The target, a bacterial carboxymuconolactone decarboxylase family protein: MVPLPEPYRRFQEEYAQVWRAYDALGSAAHGAGPLDERSRALVKLGIAIGAQHEGAVHSHVRKALDAGVSKDEIRHAALLAVTTLGFPAMMAALTWVEDMLK

The starting binder, a nanobody: EVQLVESGGGLVQPGGSLRLSCAASGFTFGDGDIIGWVRRAPGKGEELVARLLISNGSTSYADSVKGRFTISADISKNTAYLQMNSLRVEDTAVYYCARDSLYYPFFDGDFAYWGQGTLVTVSS

Predicted structure:
Amino acid sequence: MVPLPEPYRRFQEEYAQVWRAYDALGSAAHGAGPLDERSRALVKLGIAIGAQHEGAVHSHVRKALDAGVSKDEIRHAALLAVTTLGFPAMMAALTWVEDMLK
Amino acid sequence: EVQLVESGGGLVQPGGSLRLSCAASGFTFGDGDIIGWVRRAPGKGEELVARLLISNGSTSYADSVKGRFTISADISKNTAYLQMNSLRVEDTAVYYCARDSLYYPFFDGDFAYWGQGTLVTVSS
């Protein structure tokens, strides 16, 4: 278990209104359409993979597991990136996914 | 302002029970929220002991507490709980309630909001 990074904690304290607005935006986006919990979790994981943000991929693998997405489904989401992002980027994503599954 | 306030800690003998409460304010528990209980024993790092996804009730537990601890929530009271049974000396720690969500983004870290913690001491 990894604590929230220090810069983010300072941001929450120093810019509380901005953080609250961001949090509210996230909640609104999460509930704005008909996608179910599993589908939203997989889409968010795919977005994190596309952005190539290691920390985001780690976080969204954990959240997908919480939403009932299986380990094999999570691996498959990373593999799907290969024809859009290329093999090196897909391998990076798969590596980050495996960090959270093993 | 989002706040999590723990209560229910105290001194208890081995084999005893305690129920910790986590009262939330500034937000309502909802779809996508994940509630966790994290403990920090003296001289040790943080251990996630229990995790609850509010929307479907899915739970997970650390091996060290499985079968003894139960996480739950009462949405109408906006409160989460940790029922701790068969307590052992090694369960002595400060227990923190923490919140995360399925829609939170992009940083490598668990739980964006933390309470101040409540001390549980298990001793003879």
């Amino acid at each position: 278990m990894v604590p929230l990074p220090e810069p983010y904690r300072r941001f929450q304290e120093e810019y509380a209104q901005v953080w609250r607005a961001y949090d509210a935006l996230g909640s609104a986006a999460h509930g704005a359409g008909p996608l179910d919990e599993r589908s939203r979790a997989l889409v968010k994981l795919g977005i994190a993979i596309g952005a190539q943000h290691e920390g985001a991929v780690h976080s969204h693998v954990r959240k997908a597991l919480d939403a009932g997405v299986s380990k094999d489904e999570i691996r498959h989401a990373a593999l799907l990136a290969v024809t859009t992002l290329g093999f090196p980027a897909m391998m990076a994503a798969l590596t980050w996914v495996e960090d959270m599954l093993k | 302002e989002v706040q999590l306030v723990e209560s229910g800690g105290g001194l208890v003998q081995p084999g005893g029970s305690l129920r910790l409460s986590c009262a939330a304010s500034g937000f309502t528990f909802g779809d996508g929220d994940i509630i966790g209980w994290v403990r920090r024993a003296p001289g040790k790092g943080e251990e996630l002991v229990a995790r609850l996804l509010i929307s479907n009730g899915s739970t997970s537990y650390a091996d060290s507490v499985k079968g003894r601890f139960t996480i739950s929530a009462d949405i109408s009271k906006n409160t989460a709980y940790l029922q701790m049974n068969s307590l052992r000396v090694e369960d002595t720690a400060v227990y923190y309630c923490a919140r995360d969500s399925l829609y939170y983004p992009f940083f490598d870290g668990d739980f964006a909001y933390w309470g101040q913690g409540t001390l549980v001491t298990v001793s003879s």

The site was mostly helical. On the target, Leu4, Tyr8, Trp19 and Tyr22 formed a hydrophobic patch, and a polar surface mixed the acidic Asp23, Glu37 and Asp66 with histidines and the basic Arg40, Arg62 and Lys63. The nanobody engaged it mainly through CDR3. Numbering is sequential along each chain, not by an antibody scheme. All structures and outcomes here were computed rather than measured, and real binding may differ.

Arg99Asn changed a CDR3 arginine that formed a salt bridge with target Asp23. The variant was predicted to weaken binding and was dropped. It could not be placed reliably on the target, so the loss of the charge pair is only a plausible cause.

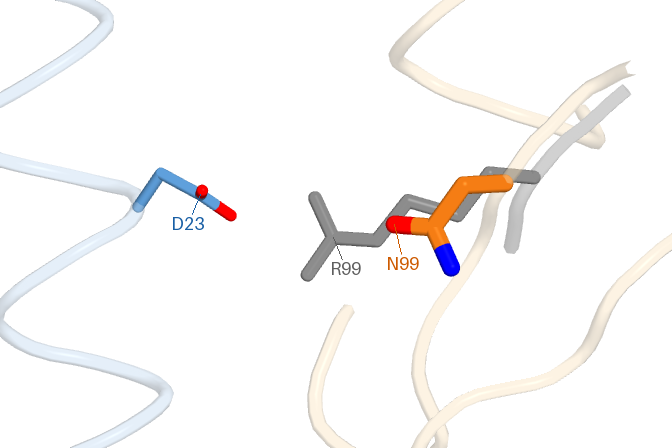
Arg99Asn, with the old side chain in gray, the new one in orange and target Asp23 in blue. Only one of the repeated predictions is pictured each time, with dashes for its possible hydrogen bonds; a bond that most other predictions lack is treated as absent in the text.

Tyr103Val replaced a CDR3 tyrosine that hydrogen-bonded to target Asp23 and lay across Gly26, Ser27 and His30. It came out about level in the prediction, and tyrosine stayed. Valine still touched Gly26 and His30, and its backbone hydrogen-bonded to target Lys44, which may have offset the loss of the ring.

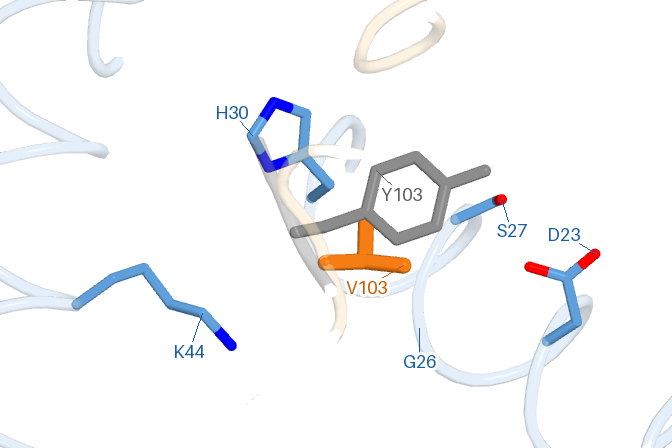
Tyr103Val with target Asp23, Gly26, Ser27, His30 and Lys44.

Tyr113Lys altered the end of CDR3, where tyrosine rested against target Trp19 and hydrogen-bonded to it. The mutation was predicted to be tolerated but was not adopted. Its binding geometry was uncertain, though the outcome suggests that this aromatic contact was dispensable.

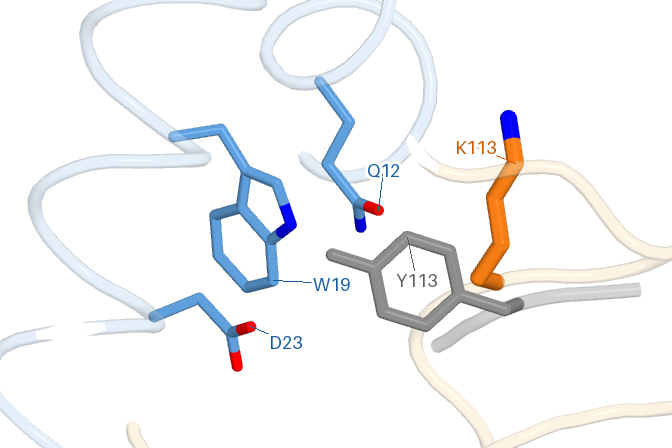
Tyr113Lys with target Gln12, Trp19 and Asp23.

Ser101Glu put an acid at a CDR3 position whose backbone hydrogen-bonded to target Lys63. The predicted effect was negative, and the starting design remained the running best. No dependable structure of the complex emerged; a long, charged side chain may have suited this part of the loop poorly.

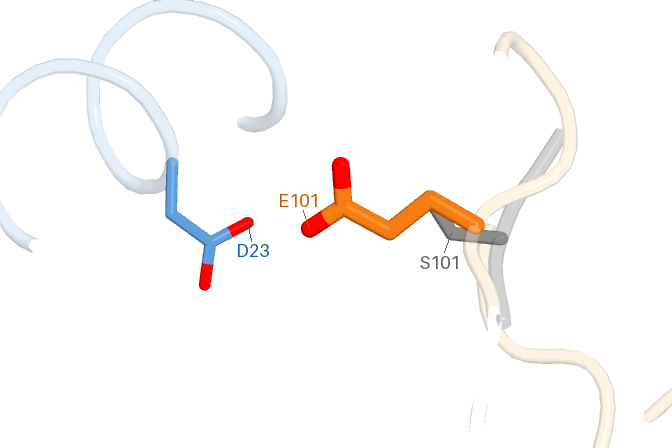
Ser101Glu, laid onto the earlier design's pose, with target Asp23.

Leu53Arg changed a CDR2 leucine that only grazed target Glu37, Asp66 and Ala67. Predicted binding was about the same, so leucine stayed. An arginine could in principle pair with either acid, but the model was too uncertain to show whether it did.

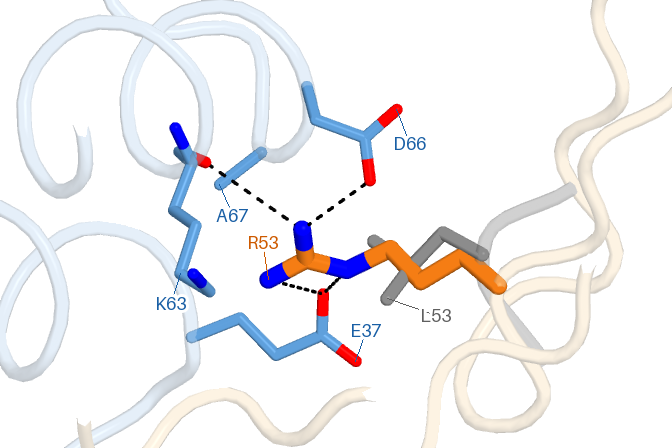
Leu53Arg with target Glu37, Lys63, Asp66 and Ala67.

Ser55Asp, also in CDR2, replaced a serine that hydrogen-bonded to target Glu37. The variant came out behind in the prediction and was set aside. Its contacts could not be assigned with confidence, but an aspartate facing a glutamate would probably trade a hydrogen bond for repulsion.

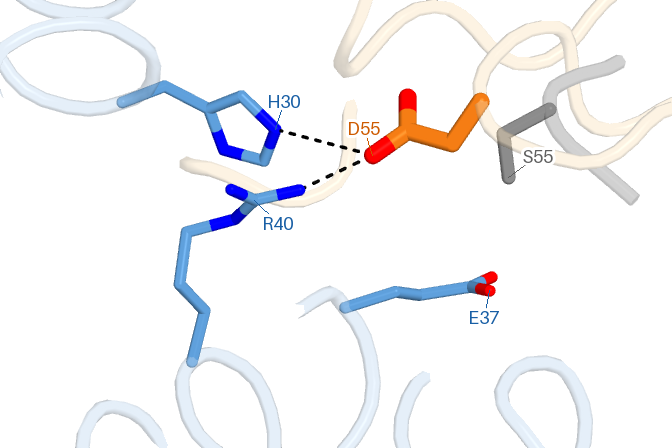
Ser55Asp with target His30, Glu37 and Arg40.

Leu102Gln changed a CDR3 leucine that nestled among target His30, Glu37 and Lys63. It was predicted to strengthen binding greatly and became the running best. Glutamine stayed against His30 and added a hydrogen bond to Glu37, suggesting that a neutral amide matched these polar surroundings better than a hydrocarbon. Elsewhere, binder Ile34 met target Lys63 and binder Tyr104 met target Tyr22, while some packing against target Met1 and Asp66 was lost.

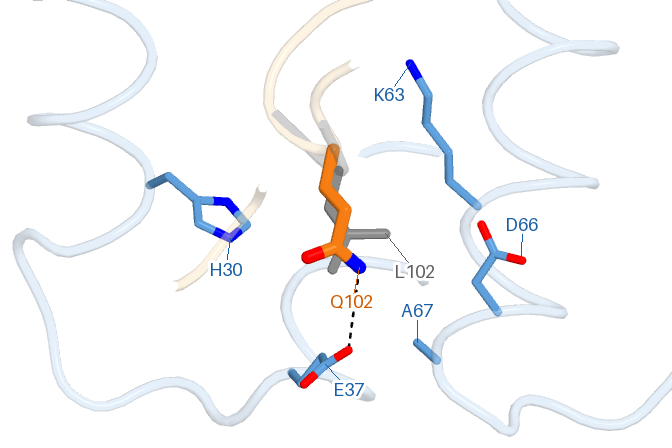
Leu102Gln with target His30, Glu37, Lys63, Asp66 and Ala67.

Pro105Asp replaced a CDR3 proline that, in the running best, sat against target Ala56. The mutation was predicted to be advantageous and was carried forward with Leu102Gln. Aspartate kept that contact and hydrogen-bonded to target His60, as did the backbone of binder Tyr104. These bonds may have outweighed the loss of the salt bridge between binder Arg99 and target Asp23.

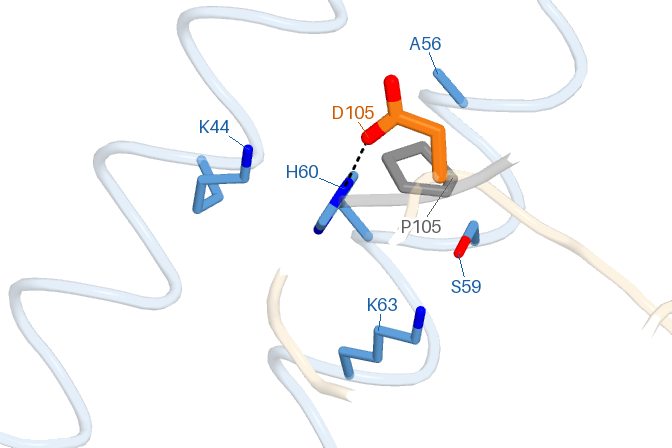
Pro105Asp with target Lys44, Ala56, Ser59, His60 and Lys63.

Gln102Glu swapped amide for acid at the glutamine, which now lay against target His30 and hydrogen-bonded to both it and Glu37. The variant came out far behind in the prediction and was discarded. Glutamate still touched His30 and formed a salt bridge with target Arg40, but it lost both hydrogen bonds and brought negative charge close to Glu37. That cost apparently exceeded the gains, which included the restored bridge from binder Arg99 to target Asp23.

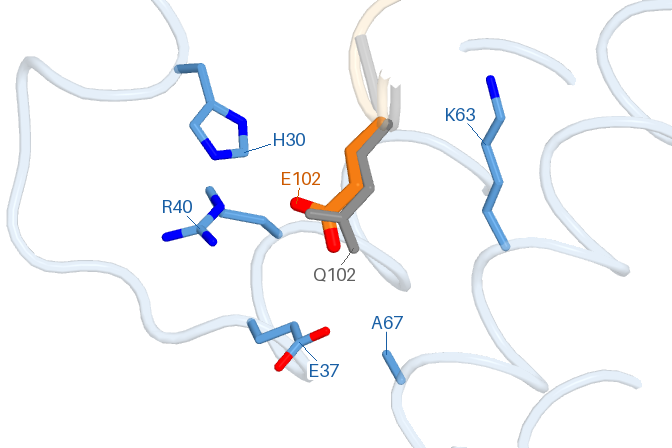
Gln102Glu with target His30, Glu37, Arg40, Lys63 and Ala67.

Gln102Tyr put an aromatic ring in place of the same amide, the partner of target His30 and Glu37. The predicted effect was strongly negative, and glutamine was retained. The prediction did not settle on a trustworthy arrangement. Tyrosine can donate a hydrogen bond, but it may have been too bulky and rigid to do so here.

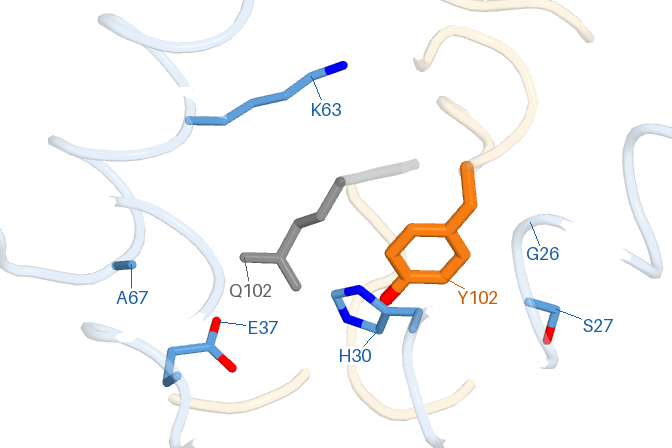
Gln102Tyr, laid onto the earlier design's pose, with target Gly26, Ser27, His30, Glu37, Lys63 and Ala67.

Ser101Val changed the serine whose backbone hydrogen-bonded to target Lys63. It came out far ahead in the prediction and joined Leu102Gln/Pro105Asp in the running best. Valine made only that same bond, so its own contacts did not explain the gain. Nearby, binder Tyr103 gained a hydrogen bond to the backbone of target Asp23, the backbone of binder Tyr104 switched from target His60 to Ser59, and binder Phe106 reached target Leu4. Binder Leu53 lost its contact with target Asp66, and binder Tyr113 its bond to target Trp19. A compact, branched residue may have favored a better-fitting loop shape, which glutamate evidently had not.

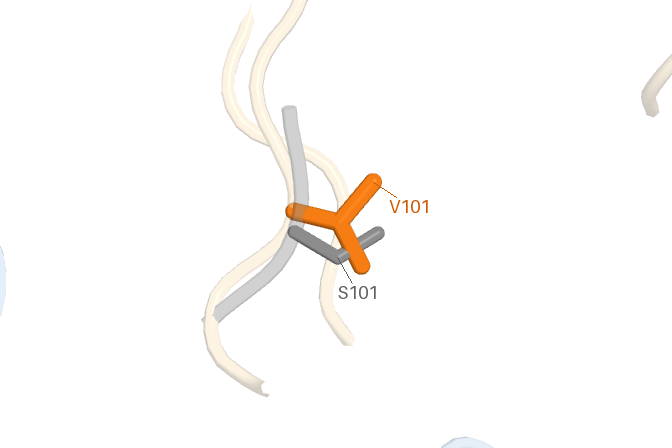
Ser101Val, with no target residue close enough to be drawn.

Gln102Glu was then made in this valine-containing design, where glutamine still hydrogen-bonded to target His30 and Glu37. It was predicted to be severely damaging and was not kept. Glutamate lay against His30 and close to Glu37, this time without a bridge to target Arg40. The similar result in two backgrounds supports the idea that Glu37 needed a hydrogen-bond donor opposite it and repelled an acid.

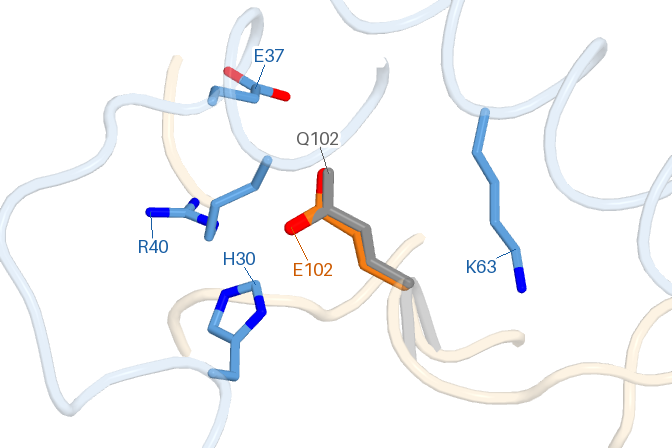
Gln102Glu with target His30, Glu37, Arg40 and Lys63.

Gln102Ser shortened the side chain that linked target His30 and Glu37 while leaving it neutral and polar. It was predicted to weaken binding sharply, and the running best stood. Serine made only glancing contact with target His30, His60 and Lys63, and binder Asp31 lost a hydrogen bond to His30. Polarity alone seemed insufficient without glutamine's reach.

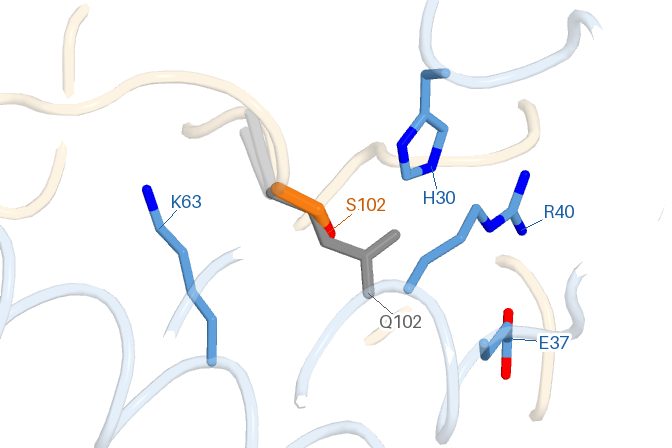
Gln102Ser with target His30, Glu37, Arg40 and Lys63.

Asp100Lys reversed the charge of a CDR3 residue that formed a salt bridge with target Lys63. The variant fell far behind in the prediction and was rejected. The new lysine paired with target Asp66 instead, while binder Ile34 lost touch with Lys63 and binder Asp31 lost its bond to target His30. One salt bridge did not substitute for the other, perhaps because a positive charge beside Lys63 displaced the surrounding loops.

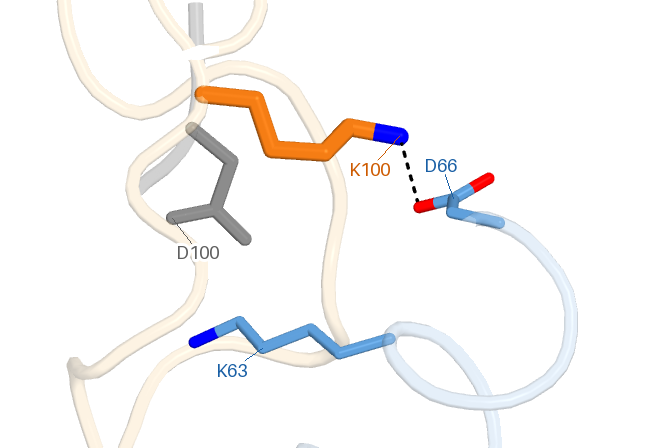
Asp100Lys with target Lys63 and Asp66.

Asp108Ala trimmed a CDR3 aspartate that fitted against target Gly55 and His58 and hydrogen-bonded to the histidine. The predicted effect was negative, so aspartate stayed. Alanine scarcely reached either residue, and the salt bridge from binder Asp110 to target Arg62 disappeared, as did the contact of binder Phe106 with target Leu4. The bond to His58 probably helped hold this stretch of the loop in place.

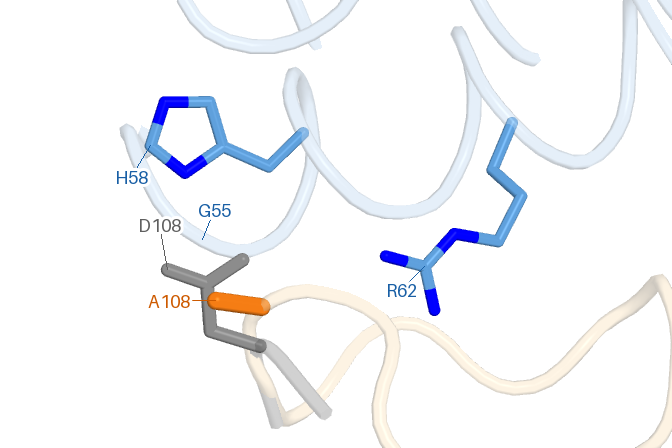
Asp108Ala with target Gly55, His58 and Arg62.

Asp108Tyr placed a large ring where the aspartate met target Gly55 and His58. It was predicted to weaken binding and was left out. Tyrosine found no consistent partner on the target, and binder Phe106 again came away from target Leu4. Since a smaller and a larger residue both fell short, the missing hydrogen bond is a likelier cause than size alone.

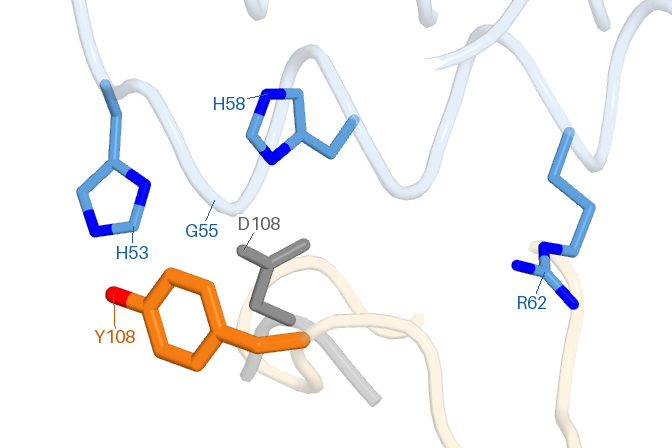
Asp108Tyr with target His53, Gly55, His58 and Arg62.

The best design overall was Ser101Val/Leu102Gln/Pro105Asp, which came out far ahead of the start in the prediction and had a confidently modelled interface.

Its sequence: EVQLVESGGGLVQPGGSLRLSCAASGFTFGDGDIIGWVRRAPGKGEELVARLLISNGSTSYADSVKGRFTISADISKNTAYLQMNSLRVEDTAVYYCARDVQYYDFFDGDFAYWGQGTLVTVSS

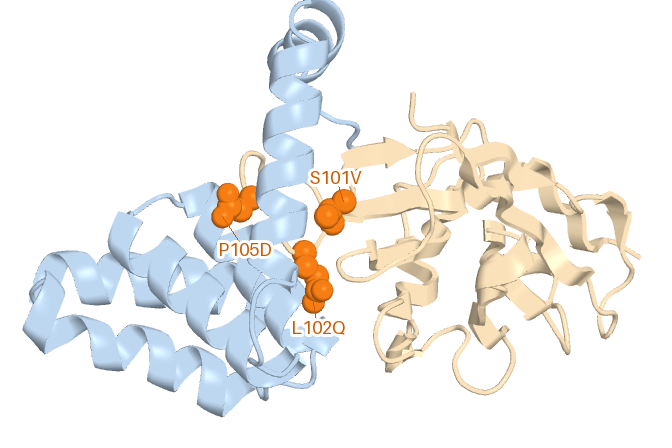
The whole final complex, with the target in pale blue, the binder in pale orange and the side chains that differ from the start as orange spheres.

Against this target, the predictions favor a binder whose CDR3 matches the polar surface residue by residue. Position 102 is best served by glutamine, which is neutral and long enough to hydrogen-bond to both target His30 and Glu37. Aspartates suit position 100, opposite target Lys63, and positions 105 and 108, opposite target His60 and His58. Valine is favored at 101, probably for the shape it gives the loop. In the final model, binder Tyr104, Phe106 and Phe107 covered the hydrophobic patch, and binder Asp31, Arg51 and Asp110 paired with target Arg40, Asp66 and Arg62, respectively, although no variant tested these positions. Positions 53, 103 and 113 each tolerated the one substitution tried in the starting design.

The predictions disfavor acids at binder positions 55 and 102, which face target Glu37, as well as glutamate at 101 and leucine, serine or tyrosine at 102. They also argue against reversing the charge at 100 or giving up Asp108 and, at least in the starting design, against replacing Arg99 with asparagine.